The target is a carrier domain-containing protein from Pseudoalteromonas rubra. Its binding site spans helices and loops, with a hydrophobic patch beside a run of polar and charged residues.

Target sequence: MKSEIENLPFYRVLCEAIENVQAESLSVFTSLESEDDLHNMSIQRLGLDSVQIFELVGNIEDLFSITLSDAQVFECKTLGELRSLCEENGVC

The binder starts as this antibody Fv: VH: QVQLVETGGGLVQPGGSLRLSCEASEINIRLYYMTWVRQAPGKGLEWVSLIDIRGNTHLSDSLKGRFTVSRDNSKNTMNLEMNSLRAGDTAVYYCARPKSPINFGMDVWGQGTTVTVSS VL: AIQLTQSPSSLSASVGDRVTITCQATHDISTDLNWYQQKPGKAPKLLIYDADVLHTGVPSRFSGSGFGTTFTFTISSLQPEDIATYFCHQFENYRSIFGPGTKVEIK

Predicted starting complex, target first:
Amino acid sequence: MKSEIENLPFYRVLCEAIENVQAESLSVFTSLESEDDLHNMSIQRLGLDSVQIFELVGNIEDLFSITLSDAQVFECKTLGELRSLCEENGVC
Amino acid sequence: QVQLVETGGGLVQPGGSLRLSCEASEINIRLYYMTWVRQAPGKGLEWVSLIDIRGNTHLSDSLKGRFTVSRDNSKNTMNLEMNSLRAGDTAVYYCARPKSPINFGMDVWGQGTTVTVSS
Amino acid sequence: AIQLTQSPSSLSASVGDRVTITCQATHDISTDLNWYQQKPGKAPKLLIYDADVLHTGVPSRFSGSGFGTTFTFTISSLQPEDIATYFCHQFENYRSIFGPGTKVEIK
């Protein structure tokens, strides 16, 4: 849930990036019971269309000051995989 | 409002050819995967083809060699060229848009164009 | 190749009844399953994606569940406007497969 995410720096920033694209998508986080549920969450559940996915990638790049390949992002299926990709590209 | 409009359907003899077009409005189709799906009278949905955002094309195995899908970004259209048509190709042909490259629910559909292959 | 089956192929129910449709995949597809409604003479409409996520604007009486190879679609209280054929759909490696459909009618 939101309070647990505040203690997870990557996901806190990711939620900001998502909110700037589609705030309604944040509702998927309200029922999560563990950090593992968050890592294993399918990115599809955000309900974003193609333009919104490109916007999300740009927001992630801006907020973390990194560069990402669109193709690599499209290969991620879960938020945990997205986190790993971001870490590989410079996120601490 | 996002719309897809199919055109080019009609009556054609076996062995003939048709070209279908799907014109999009209120979106830039080069930013989306785009699909063709057909439905024979009284039957279910059958996937025909997809063109991805890089322009790579994919067709149902049974249709390879007879059908070709393409995109014209300047006209914001996707096209389906159908050759060597046979009775089994009689169907309503829909164009449809998967939501994104990572979410393949088709959230926008045209109303379809009818192809009838009659001897 | 992946195949999807649906059961039942058709059903009749009364207004207010709970309706359940099953879709089965020939191999594990995790949650990558979508559901569509098609009314006679109309294009399909997306109802549910990723097994259980309602598409925007879809009434809450529709729901989905499942993981792996078996998925269910439920209408909690059937309404007259729910007369339609329902299809499950899977996408993998740039290819789509549809289930054969389940026709839902009112008694």
């Amino acid at each position: 849930m939101k309070s647990e995410i505040e203690n997870l720096p990557f996901y806190r920033v990711l939620c900001e990036a998502i909110e700037n694209v589609q705030a309604e998508s944040l509702s998927v986080f309200t029922s999560l019971e563990s950090e593992d549920d968050l890592h294993n969450m399918s990115i599809q559940r955000l309900g974003l269309d193609s333009v919104q996915i490109f916007e999300l990638v740009g927001n992630i790049e801006d907020l973390f000051s990194i560069t990402l390949s669109d193709a690599q992002v499209f290969e991620c299926k879960t938020l945990g995989e997205l986190r790993s990709l971001c870490e590989e590209n410079g996120v601490c | 409002q996002v719309q897809l409009v199919e055109t080019g359907g009609g009556l054609v003899q076996p062995g003939g050819s048709l070209r279908l077009s799907c014109e999009a409005s209120e979106i830039n189709i080069r930013l989306y995967y785009m699909t063709w799906v057909r439905q024979a009278p009284g039957k279910g949905l059958e996937w025909v083809s997809l063109i991805d955002i890089r322009g790579n094309t994919h067709l149902s195995d049974s249709l390879k060699g007879r059908f070709t899908v393409s995109r014209d970004n300047s006209k914001n259209t996707m096209n389906l060229e159908m050759n060597s048509l046979r009775a089994g190709d009689t169907a309503v042909y829909y164009c449809a848009r998967p939501k994104s490259p990572i979410n393949f629910g088709m959230d926008v559909w045209g109303q379809g164009t009818t192809v009838t292959v009659s001897s | 190749a992946i195949q999807l089956t649906q059961s039942p192929s058709s059903l009749s129910a009364s207004v207010g009844d709970r309706v359940t449709i099953t879709c089965q995949a020939t191999h594990d597809i995790s949650t990558d399953l979508n559901w569509y409604q098609q009314k006679p003479g109309k294009a399909p409409k997306l109802l549910i994606y990723d097994a259980d996520v309602l598409h925007t604007g879809v009434p809450s009486r529709f729901s989905g569940s499942g993981f792996g190879t078996t998925f269910t679609f439920t209408i909690s209280s059937l309404q007259p406007e729910d007369i339609a054929t329902y299809f499950c759909h899977q996408f993998e490696n740039y290819r789509s497969i549809f289930g054969p459909g389940t026709k839902v009618e009112i008694k």

Numbering is sequential along each chain. The target's hydrophobic patch includes Ile43, Ile53, Phe54 and Phe74, and its polar side includes Ser42, Gln44, Arg45, Asp49 and Ser50. All structures and outcomes here are computed, and none has been confirmed by experiment.

## VL F91Y

How does VL F91Y rate as a change to binding? Harmful, the prediction says. VL Phe91 in CDR-L3 has no stable contact with the target, yet adding a hydroxyl leaves the complex without a reliable placement. The contacts don't explain why, and Phe stays.

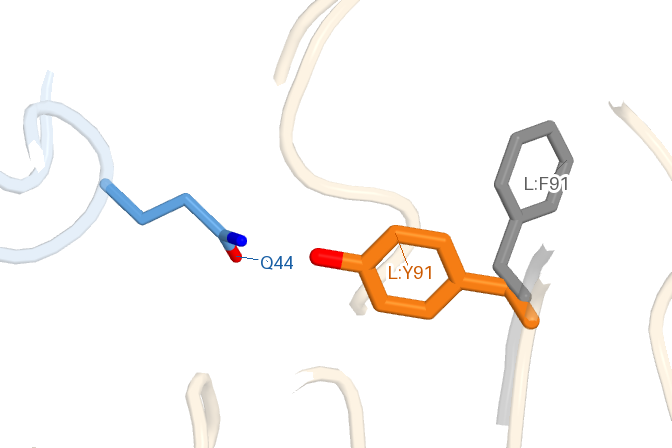
VL F91Y overlaid on the earlier design's pose near target Gln44, with the old side chain gray, the new one orange and the target blue. Dashes in these pictures mark polar contacts in a single prediction; the description keeps to bonds found in a majority of the models.

## VL D50Q

What is the expected effect of VL D50Q? Binding is likely impaired relative to the starting design. VL Asp50 in CDR-L2 hydrogen-bonds to target Ser42 and rests against Gln44. The mutant cannot be placed with confidence, perhaps because the longer, uncharged Gln suits this polar spot less well.

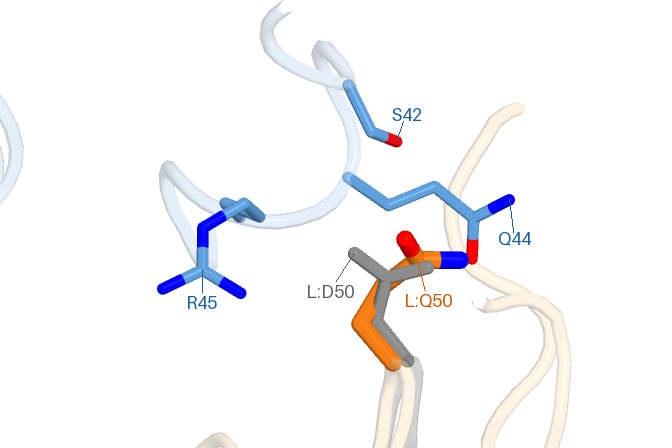
VL D50Q with target Ser42, Gln44 and Arg45.

## VH K99M

In which direction does VH K99M push predicted binding? Upward. VH Lys99 in CDR-H3 lies against target Gly47 and Asp49 and shares a backbone hydrogen bond with Ser50. Met keeps all of this and also reaches target Leu48, plausibly because an uncharged, flexible chain settles more easily beside a leucine. This mutant becomes the best design so far.

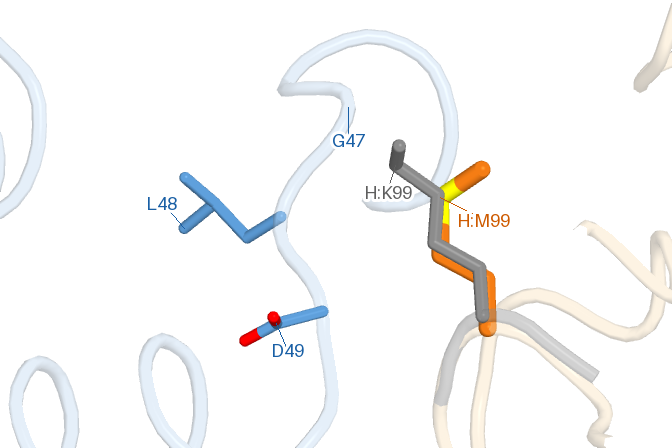
VH K99M with target Gly47, Leu48 and Asp49.

## VH I102L

Is the binder improved by VH I102L? It appears not; predicted binding hardly changes. VH Ile102 in CDR-H3 meets target Ile43, Ile53 and Phe74. Leu loses Ile43, while elsewhere VL Asp50 gains a hydrogen bond to target Gln44. The two changes may offset each other, and Ile stays.

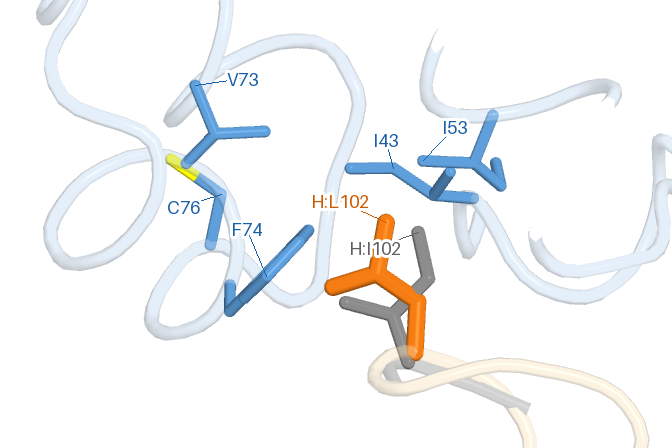
VH I102L with target Ile43, Ile53, Val73, Phe74 and Cys76.

## VH R30S

How does VH R30S rate? Most likely beneficial, going by the prediction. Neither Arg nor Ser at this CDR-H1 position holds a contact with the target, so the interface offers no direct explanation. The mutation joins VH K99M in the best design so far.

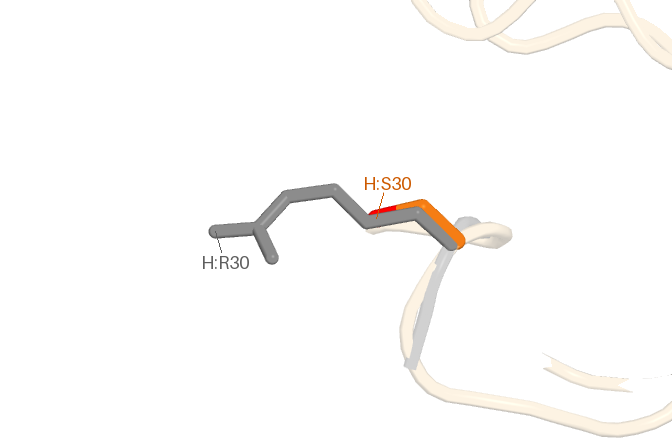
VH R30S, with no target residue close enough to show.

## VH H58Y

What should we expect from VH H58Y? Binding is predicted to be comparable to the best design so far. Neither ring at this CDR-H2 position steadily engages the target, which fits the neutral result. The mutant is set aside.

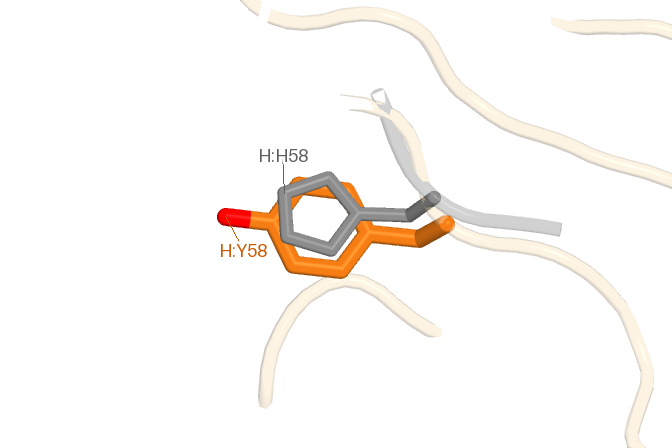
VH H58Y, with no target residue in range.

## VH Y32R and S100T, VL D50S

Which way do VH Y32R, VH S100T and VL D50S push predicted binding? Sharply downward. In the best design so far, VH Tyr32 in CDR-H1 hydrogen-bonds to target Asp49 and lies across Asp49, Ser50 and Val51. VH Ser100 in CDR-H3 also touches Asp49 and Ser50, while VL Asp50 bonds to target Ser42. The mutant has no dependable pose, and the blame cannot be pinned on one mutation.

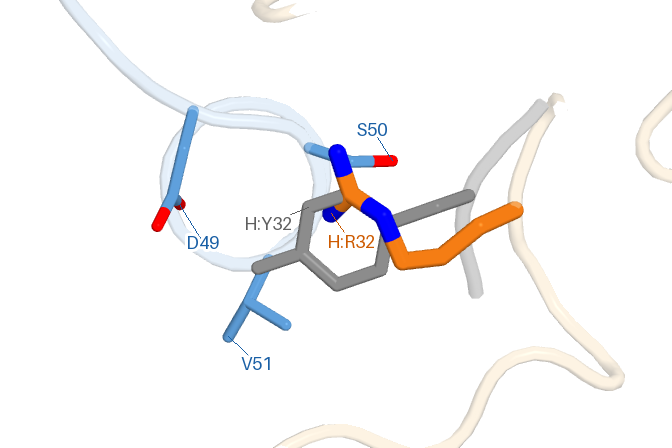
VH Y32R overlaid on the earlier design's pose, with target Asp49, Ser50 and Val51.

## VH Y32D

Does VH Y32D improve the binder? It appears not; predicted binding is far worse, and no convincing complex forms. Asp removes the ring that covers target Asp49, Ser50 and Val51. It would also put a negative charge near Asp49, which may add to the cost.

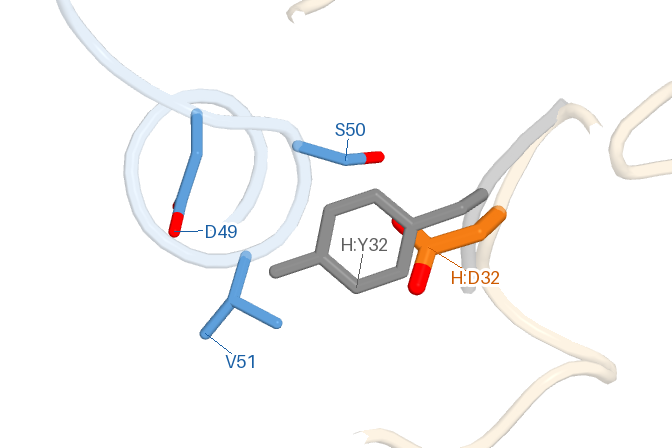
VH Y32D overlaid on the earlier design's pose, with target Asp49, Ser50 and Val51.

## VH Y32W

How does VH Y32W rate? Very harmful to predicted binding. Trp is aromatic, but it is bulkier than Tyr and lacks the hydroxyl that can bond to target Asp49. The mutant's placement is uncertain, suggesting that an aromatic ring alone is not enough here.

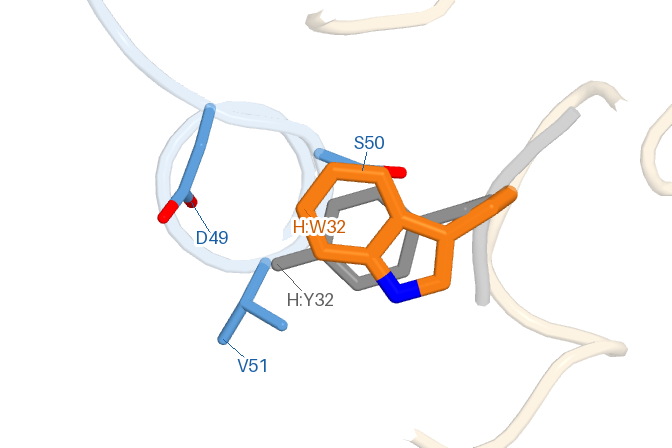
VH Y32W with target Asp49, Ser50 and Val51.

## VH I102F and N103H, VL Y49N

What is the expected outcome of VH I102F, VH N103H and VL Y49N? Binding is likely to be badly impaired. VH Ile102 sits on the hydrophobic patch, while its neighbor Asn103 and the framework residue VL Tyr49 both touch target Gln44. The mutant finds no clear docking position. New rings may crowd CDR-H3, or the lost Tyr may matter, but these effects cannot be separated.

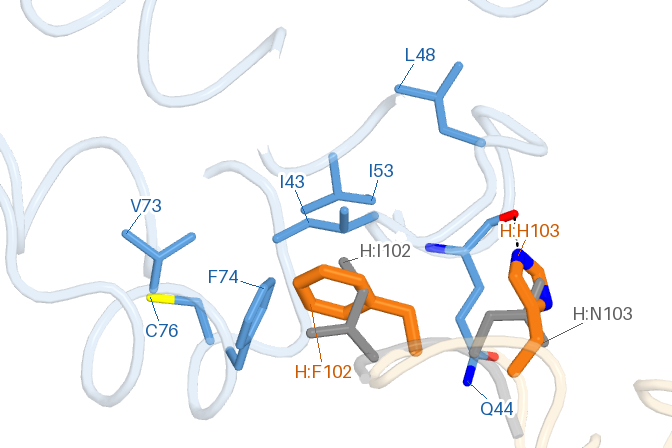
VH I102F and N103H with target Ile43, Gln44, Leu48, Ile53, Val73, Phe74 and Cys76.

## VH I53T, H58Y and I102M

In which direction do VH I53T, H58Y and I102M move predicted binding? Upward. VH Met102 keeps the contacts with target Ile43, Ile53 and Phe74 and extends to Val73 and Cys76. In CDR-H2, VH Ile53 leans on target Phe54 and Phe74, whereas Thr only grazes Phe74. VH Tyr58 again makes no lasting contact.

A flexible Met spreading across the patch is an appealing explanation, but it is never tested alone, so the credit stays with the group. All three mutations enter the best design so far.

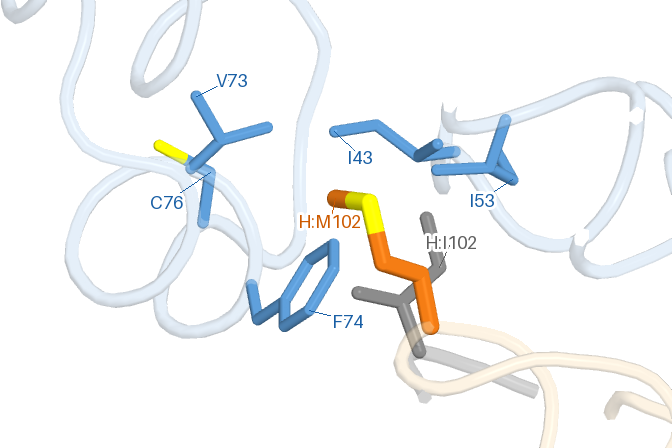
VH I102M with target Ile43, Ile53, Val73, Phe74 and Cys76.

## VH R54Q

Is the binder improved by VH R54Q? Apparently not; computed binding stays about the same. VH Arg54 in CDR-H2 only brushes target Ala71, so Gln seems to give up little by losing that contact. Arg stays.

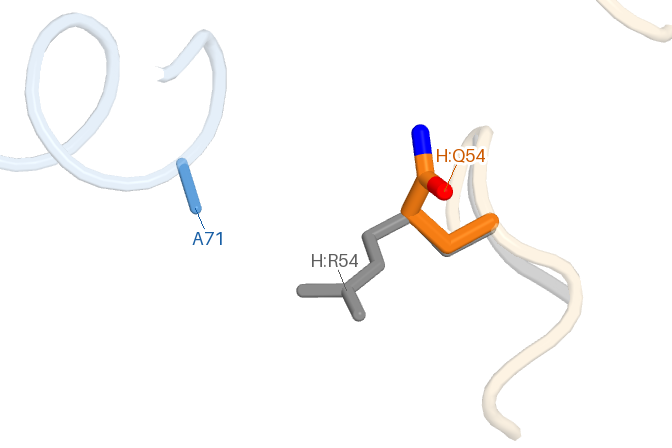
VH R54Q with target Ala71.

## VH Y32Q and T53E, VL D32E

How do VH Y32Q, VH T53E and VL D32E rate together? Strongly harmful, according to the prediction. VH Gln32 hydrogen-bonds to target Ser50 but gives up the ring's packing against Ser50 and Val51. VH Glu53 brings a charge against the hydrophobic target Phe74. In CDR-L1, VL Glu32 keeps Asp's salt bridge to target Lys77 but loses its hydrogen bond to Gln44.

CDR-H3 also loses contacts, between VH Met99 and target Asp49 and between VH Ser100 and target Ser50. Any of these changes could contribute, and the mutant is dropped.

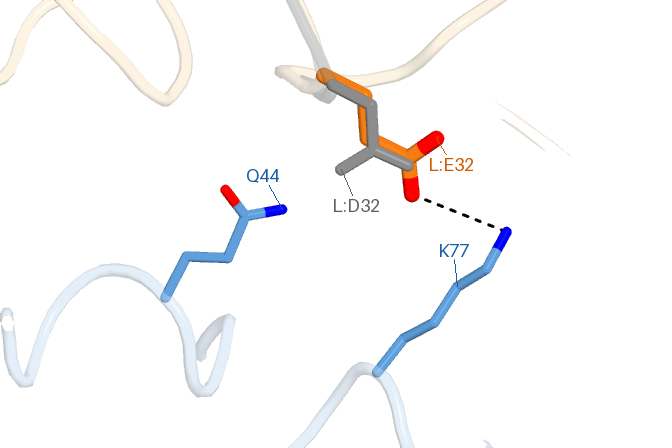
VL D32E with target Gln44 and Lys77.

## VH Y32S, S100A and N103G

What should we expect from VH Y32S, S100A and N103G? Predicted binding falls far below the best design so far. Each mutation trims an interface side chain: Tyr32 on target Ser50 and Val51, Ser100 on target Asp49 and Ser50, and Asn103, which now hydrogen-bonds to the backbone of target Gln44. No trustworthy pose emerges, possibly because too much contact surface goes at once.

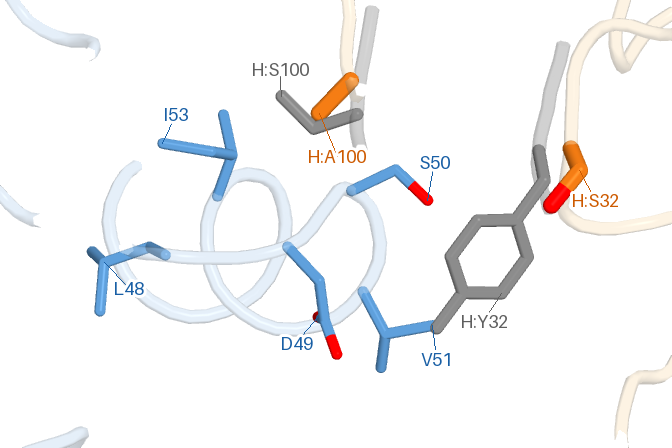
VH S100A and Y32S with target Leu48, Asp49, Ser50, Val51 and Ile53.

## VH Y32K

Which way does VH Y32K push predicted binding? Steeply downward. Lys could in principle pair with target Asp49, but the mutant has no well-defined placement. A flexible, charged chain seems a poor substitute for the flat ring against target Ser50 and Val51, and Tyr stays.

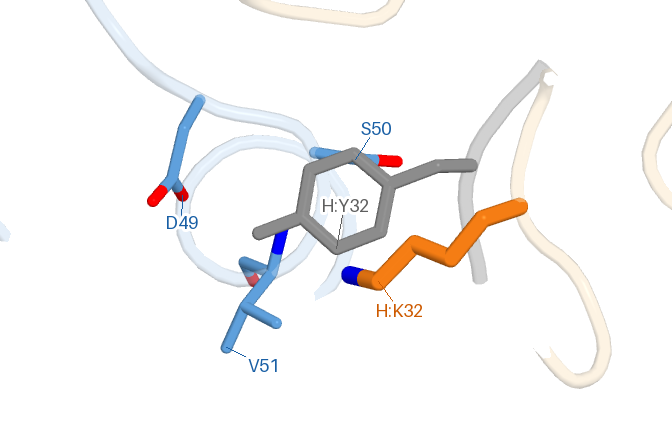
VH Y32K overlaid on the earlier design's pose, with target Asp49, Ser50 and Val51.

## What this target wants

The best design overall carries VH R30S, I53T, H58Y, K99M and I102M. It is predicted to bind far better than the start, with moderate confidence in the modelled interface.

Final design: VH: QVQLVETGGGLVQPGGSLRLSCEASEINISLYYMTWVRQAPGKGLEWVSLIDTRGNTYLSDSLKGRFTVSRDNSKNTMNLEMNSLRAGDTAVYYCARPMSPMNFGMDVWGQGTTVTVSS VL: AIQLTQSPSSLSASVGDRVTITCQATHDISTDLNWYQQKPGKAPKLLIYDADVLHTGVPSRFSGSGFGTTFTFTISSLQPEDIATYFCHQFENYRSIFGPGTKVEIK

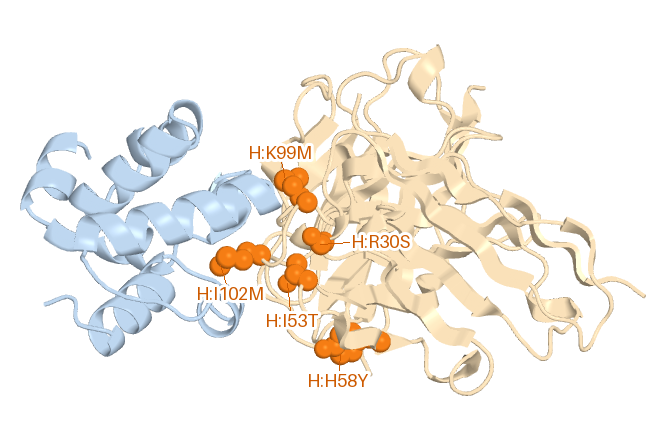
The final complex, with the target pale blue, the binder pale orange and the side chains that differ from the start as orange spheres.

The predictions favor a largely hydrophobic CDR-H3 at the center. VH Met99 lies on target Leu48 and Asp49, VH Pro101 meets Phe74, and VH Met102 spans the hydrophobic patch, though its gain comes as part of a group. Small polar residues, VH Ser100 and Asn103, meet the polar side. In CDR-H1, VH Leu31 covers target Phe54, and VH Tyr32 is strongly preferred over Asp, Trp or Lys.

From VL, the favored design supplies short acidic side chains: Asp32 for target Gln44 and Lys77, Asp50 for target Ser42 and Arg45, and Asp52 also for Arg45. VH positions 54 and 58 tolerate the changes tried. The predictions argue against replacing VH Tyr32, neutralizing VL Asp50 or putting Tyr at VL position 91, and they urge caution with combinations that add rings to CDR-H3 or strip its polar side chains.